Nanobody variants against a Eubacteriales flavodoxin-like domain-containing protein

The target was a flavodoxin-like domain-containing protein from Eubacteriales: MDYMVVYSSKTGNTKKIATEIFSALPGMSKDMQSMEEYRGKDAEIFFIGFWVNRGTCDISVIDMLSELHGKKVALFGTCGMGREAAYFRSIEQKVNVWIPDDCEYLGTFLCQGKMPMQVRENYEIPMEDPERELWRKKMLRNFDEGLFHPNEEDLRQARMFVEQVLKKC

The starting nanobody, numbered sequentially along its chain, was: QLQLVETGGGLVKPGGSLRLSCVVSGQTYDGDPQAWVRQAPGKELEWVSSIMDVLGFIYYEDSVKGRFTISTDNAKNTLYLQMSSLKPEDTAVYYCARTDVYNISRVYWGQGTQVTVSS

Predicted structure:
């Protein structure tokens, strides 16, 4: 099989990107599974998706990566916090170290995703300290912007990522 | 356990420089807002500078703007304050603070480092 897309998703954000990547991959020699469904089905190129948890991926992603041998690997993910390139590069660096030495790393795509509304509730009470109040307002803005992510532009960039990965093959 | 430990304080002459460091252990950095807060003798806490680098945001109190620089090294889980052109009015205990991005009402504090600016 040419392509396998495997994703770990908590709120559906990463699944949305995984679905777009799967659809953008050429031909019929491809499959898409959640991390919970995945049982070791083999492919030449793996697209492995994660949601950002405390600046890195969840353990199931690390466990899956450790079992790959001699494969080509591309990573993708969603993050509730910000869209800053430097922060996304730090996430990429923390996750790609788990790719085995005999695998070829093809790159990472990250975009913003929607955070749970329960997290927003923690920011709805104004703070008396002006500096803390500024942090709160910045976080509320990030939250509200994230409600629309992953959006159509994120999906377009996911398709561009697929093209970039395939050019390396 | 999450711990914040400040270092780099000391005695310095007016016009001098110091670099404060805050090493965080027990939890990786995840975009948490971070700050330097100081307390001069007999004064209230004063927020000196703060950073939310995942959102591209840095704040400086007017009295330190242009003299102090806040920065982070996320690989070392460390917050810095580069202090230049120090004045006697900068004499204080300097604390680092980190809030939980998932619960902003919760603030973790270091124990502080003394900065003394005098002849």
């Amino acid at each position: 099989m040419d392509y396998m897309v495997v994703y770990s998703s908590k709120t559906g954000n990463t699944k949305k990107i995984a679905t777009e990547i799967f659809s953008a991959l050429p031909g019929m020699s491809k499959d898409m599974q959640s991390m919970e469904e995945y049982r070791g089905k083999d492919a030449e190129i793996f697209f492995i998706g994660f949601w950002v948890n405390r600046g890195t991926c969840d353990i199931s992603v690390i466990d899956m990566l450790s079992e790959l041998h001699g494969k080509k690997v591309a990573l993708f993910g969603t993050c509730g916090m910000g869209r800053e390139a430097a922060y996304f590069r730090s996430i990429e660096q923390k996750v790609n170290v788990w790719i085995p030495d005999d695998c070829e790393y093809l790159g990472t795509f990250l975009c913003q995703g929607k955070m749970p509304m329960q997290v927003r509730e923690n920011y709805e009470i104004p703070m008396e300290d002006p500096e803390r109040e500024l942090w709160r307002k910045k976080m509320l803005r990030n939250f509200d912007e994230g409600l629309f992510h992953p959006n159509e532009e994120d999906l377009r960039q996911a398709r561009m990522f697929v093209e970039q990965v395939l050019k390396k093959c | 356990q999450l711990q914040l430990v400040e270092t780099g304080g000391g005695l310095v002459k007016p016009g001098g420089s110091l670099r404060l460091s805050c090493v965080v252990s027990g939890q990786t950095y995840d975009g948490d807002p971070q700050a330097w807060v100081r307390q001069a003798p007999g004064k209230e806490l004063e927020w000196v500078s703060s950073i939310m680098d995942v959102l591209g945001f840095i704040y400086y109190e007017d009295s330190v703007k242009g003299r102090f620089t806040i920065s982070t090294d996320n690989a070392k889980n460390t917050l810095y304050l580069q202090m230049s052109s120090l004045k006697p009015e900068d004499t204080a205990v300097y604390y680092c603070a980190r809030t939980d991005v998932y619960n902003i009402s919760r603030v973790y504090w270091g124990q502080g480092t003394q900065v003394t600016v005098s002849s």

All structures, and all gains or losses in binding, were computed rather than measured.

The first candidate, Q27→W + F57→D, was predicted to bind more weakly than the start, which remained the baseline. Binder Q27 in CDR1 had hydrogen-bonded to target R54, while F57 in CDR2 had rested against the target's helical L134, W135 and K138. Putting a short acid on that largely nonpolar patch was a plausible cost, but the variant could not be placed reliably and either edit could have mattered.

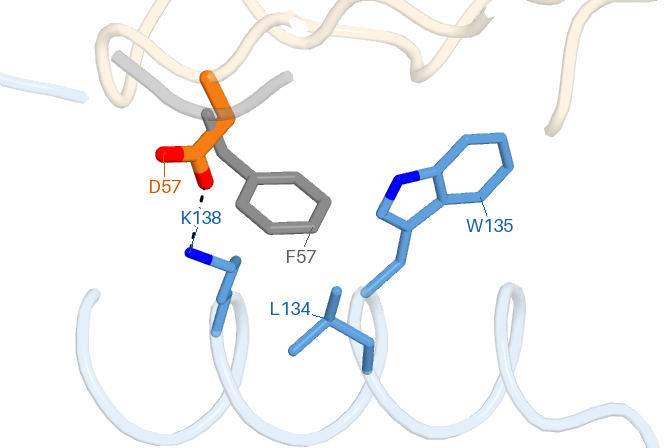
F57→D beside target L134, W135 and K138, with the old side chain gray, the new one orange and target residues blue. In every panel, a dashed line is a polar contact in that particular model; a bond that most other predictions lack is treated as absent in the text.

V101→L + S105→G + V107→P, all in CDR3, gave a predicted loss and was dropped. Binder V101 had sat against target M81 and M139, its backbone hydrogen-bonded to Y123, whereas the other two only grazed target R132. The new geometry was uncertain. Leucine may have crowded the methionines, or glycine and proline may have reshaped the loop.

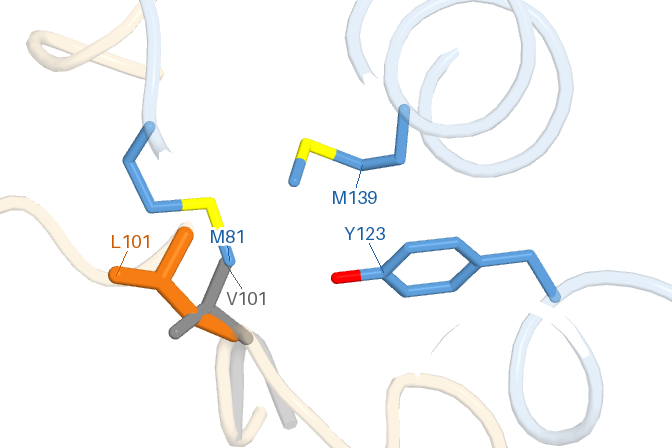
V101→L with target M81, Y123 and M139.

With L55→D alone, predicted affinity decreased and the baseline stayed. This CDR2 leucine had lain against target K138 and N142. No dependable arrangement emerged for aspartate, but the result suggested that nonpolar contact was worth more here than a negative charge near the lysine.

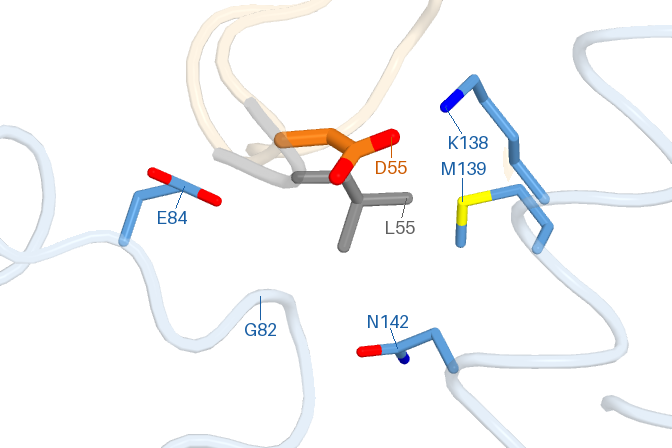
L55→D with target E84, K138, M139 and N142.

G31→W in CDR1 was predicted to diminish binding sharply and was set aside. Binder G31 had only brushed target M81 and Y87, yet light contact need not mean spare room. Tryptophan may have been too bulky, or the loop may have needed glycine's flexibility; the model was too uncertain to tell.

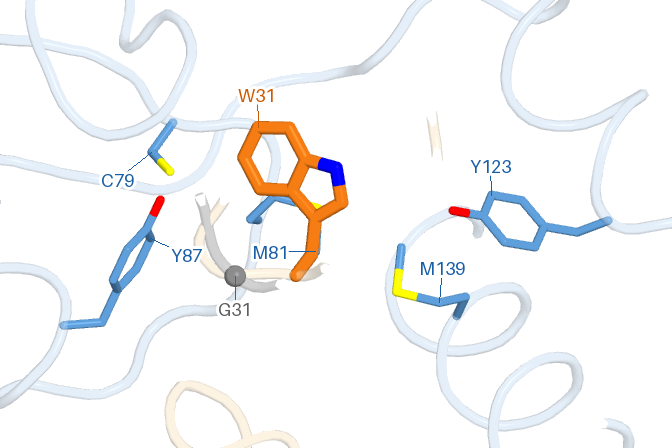
G31→W laid onto the earlier pose, near target M81, Y87, Y123 and M139.

D30→Y was predicted to bind more tightly and became the baseline. Binder D30 in CDR1 had hydrogen-bonded to target Y87 and the backbone of R54 and G55, while tyrosine simply leaned on Y87. Its binder neighbour Y29 now met target R54 and G55 and hydrogen-bonded to Y87, so the benefit may have come from the loop settling differently.

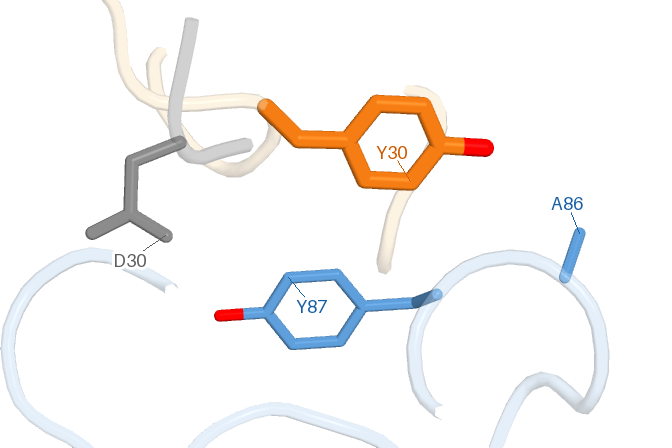
D30→Y with target A86 and Y87, the old binder laid onto the new pose.

The modelled interaction got weaker with Y29→P + Y102→Q, which was not kept. Binder P29 still touched target R54 but gave up G55 and Y87. In CDR3, Y102 had contacted target R54 and V119 and made a backbone hydrogen bond to N122, whereas glutamine only skimmed R54 and N122. Binder D100 also lost its salt bridge to target R54. Removing either ring could have contributed.

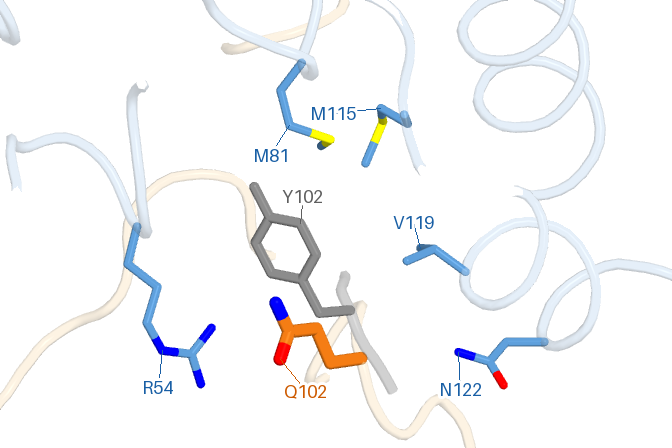
Y102→Q with target R54, M115, V119 and N122.

Y29→N + T99→G + D100→R brought a large predicted loss, leaving the baseline unchanged. Binder Y29 had engaged target R54, G55 and Y87. In CDR3, T99 had hydrogen-bonded to target R132 and touched W135, and D100 had paired with target R54. Reversing that charge probably introduced repulsion, though three edits and no trustworthy structure left the cause open.

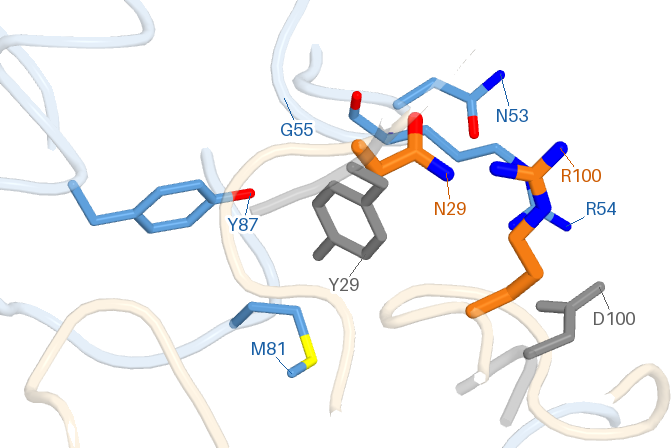
Y29→N + D100→R laid onto the earlier pose, near target N53, R54, G55 and Y87.

Y30→V + S50→M was predicted to boost binding, and both edits were carried forward. Binder V30 preserved the contact with target Y87. In CDR2, M50 gave up serine's hydrogen bond to target E131 but stretched across E131, L134 and W135, while binder A35, W47 and M52 also closed on W135. Better burial of that tryptophan was a reasonable explanation, although neither edit was tested alone.

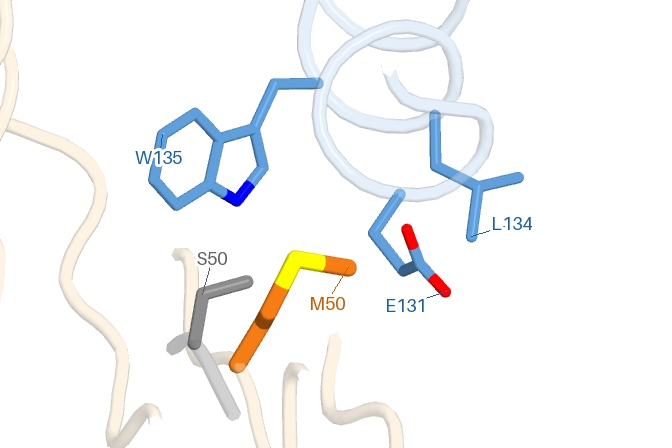
S50→M with target E131, L134 and W135.

Predicted affinity decreased steeply with V54→I + L55→R, and the pair was discarded. Binder V54 in CDR2 had nestled against target M81 and Y87, and binder L55 against target K138 and N142. The variant had no clear placement. Isoleucine may have overfilled its space, or arginine may have been repelled by K138.

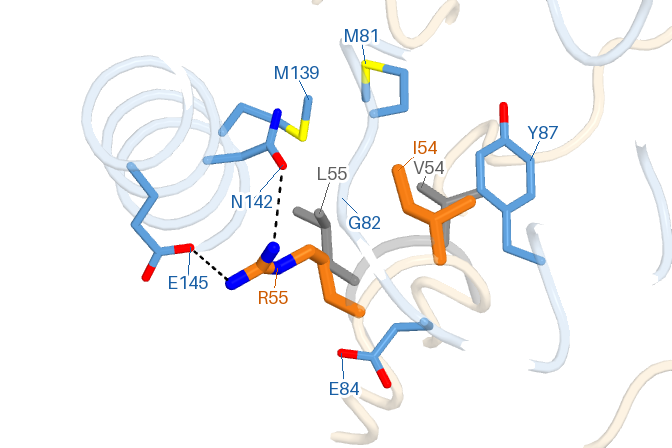
V54→I + L55→R with target M81, E84, Y87, M139 and N142.

The candidate F57→L + Y59→N was predicted to bind much more weakly and was not retained. Both CDR2 rings had covered target L134, and neither replacement did: L57 met target W135 and K138, and N59 kept only target E131. The binder's framework W47 also lost contact with target E131 and W135. The smaller side chains apparently covered this helix less well.

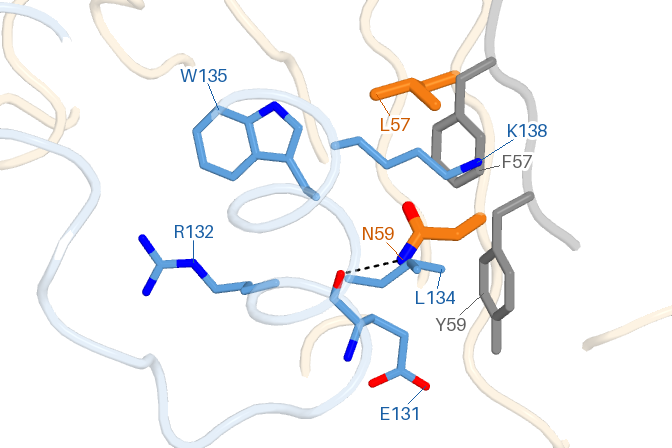
F57→L + Y59→N with target E131, R132, L134, W135 and K138.

With Y29→V + L55→K, the modelled interaction got far weaker and the baseline held. Valine could not supply binder Y29's side-chain hydrogen bond to target Y87, and lysine put a positive charge where leucine had touched target K138 and N142. The new contacts could not be assigned, but the outcome fitted a dislike of charge at binder position 55.

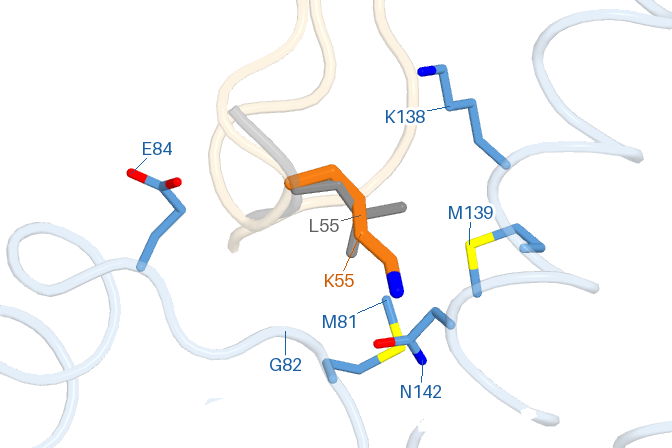
L55→K laid onto the earlier pose, near target E84, K138, M139 and N142.

Y29→R + M52→A + R106→D produced a predicted gain and became the baseline. Binder R29 lost target G55 and Y87 and lay against target R54, a like charge. In CDR2, A52 kept target W135 but shed K138 and M139. In CDR3, R106 had grazed target R132, and D106 made no lasting contact. These contacts did not readily explain the gain. Alanine may have let CDR2 settle closer, since binder V54 gained target W135 and binder L55 gained target M139, and removing a positive charge near R132 may also have helped.

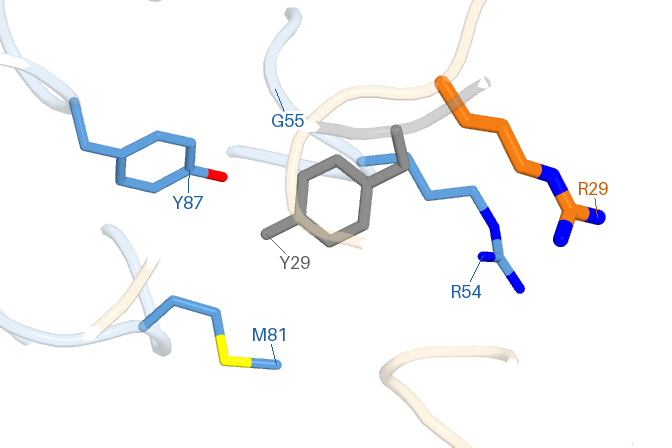
Y29→R with target R54, G55, M81 and Y87.

Predicted affinity increased with V30→D + M50→S, so these two starting residues returned to the baseline. Binder D30 traded valine's contacts with target G55 and Y87 for a salt bridge to K94 and a backbone hydrogen bond with R54. Binder S50 left target W135 and again hydrogen-bonded to E131, while binder T99 gained a hydrogen bond to target R132 and binder I104 lost one. Moving away from these residues had been favored earlier, so their value probably depended on neighbours such as binder positions 29 and 52.

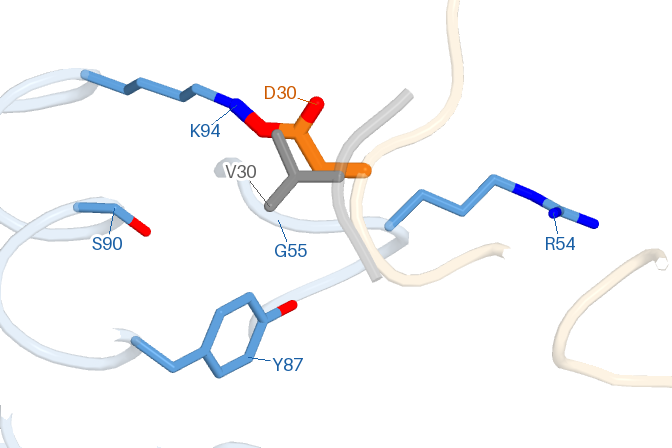
V30→D with target R54, G55, Y87 and K94.

G56→H + Y102→V was predicted to diminish binding greatly and was dropped. The backbone of binder G56 in CDR2 had hydrogen-bonded to target E84. Binder Y102 had hydrogen-bonded to target N53, R54 and N122 while lying against M115 and V119. No reliable complex emerged, but valine probably could not span that site, and histidine may have distorted the CDR2 loop.

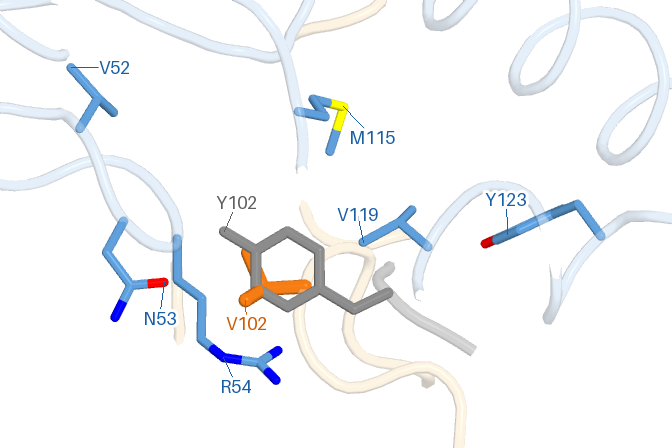
Y102→V laid onto the earlier pose, near target N53, R54, M115 and V119.

R29→Y + L55→Y gave a large predicted loss and was not adopted. Binder Y29 left target R54 and made a backbone hydrogen bond to K94. Binder Y55 kept target W135 and M139 and hydrogen-bonded to N142, but lost leucine's contact with M81 and its backbone bonds to E84 and K138. Binder D32, G56 and Y102 also lost polar links to target R54, E84 and N53, respectively. Since earlier baselines had tolerated Y29, the ring at 55 was the likelier cause.

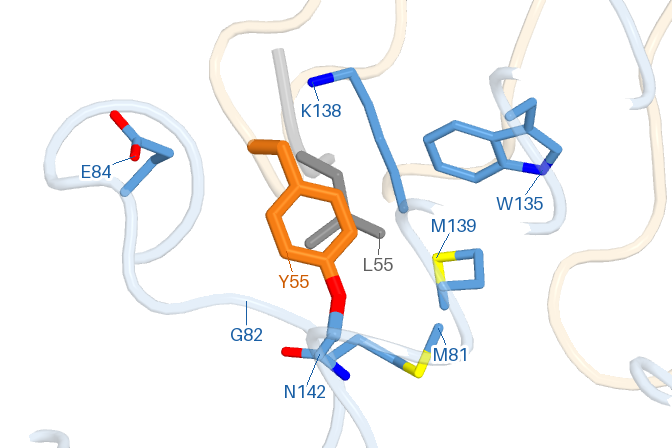
L55→Y with target M81, E84, W135, K138, M139 and N142.

The best design overall, Y29→R + M52→A + R106→D relative to the start, was predicted to bind far more tightly than it, with a confidently modelled interface: QLQLVETGGGLVKPGGSLRLSCVVSGQTRDGDPQAWVRQAPGKELEWVSSIADVLGFIYYEDSVKGRFTISTDNAKNTLYLQMSSLKPEDTAVYYCARTDVYNISDVYWGQGTQVTVSS

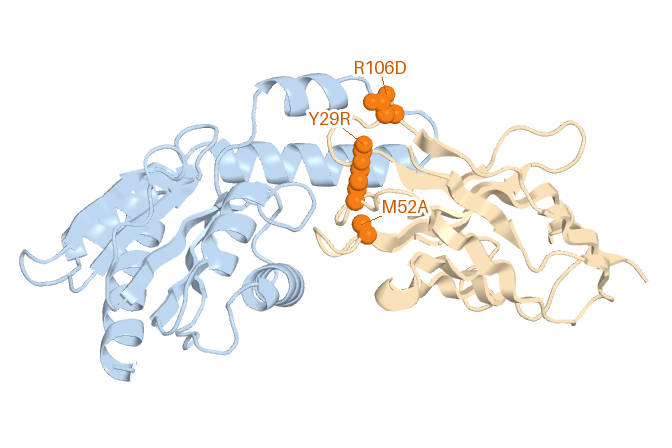
The whole final complex, with the target pale blue, the binder pale orange and the side chains that differ from the start as orange spheres.

Taken together, the predictions favored broad nonpolar coverage of the target helix around L134, W135, K138 and M139, supplied by binder P33, A52, V54, L55, F57, Y59, V101 and I104, with W47 alongside. They favored aromatic rings at binder 57 and 59, valine at 54 and 101, and leucine at 55, where every candidate carrying a charged or aromatic replacement fared worse. Most of these preferences came from combined edits, so they were tentative for any single position.

Around target R54, the predictions favored acids at binder 32 and 100 and a tyrosine at 102 that offered both a ring and hydrogen bonds. Binder 29, 30 and 50 depended on context, with D30 reaching target K94 and S50 reaching target E131 in the best combination. The changes to avoid were bulk in place of binder G31 and possibly G56, a positive charge at 100, charge or a ring at 55, and smaller side chains at 57, 59 and 102.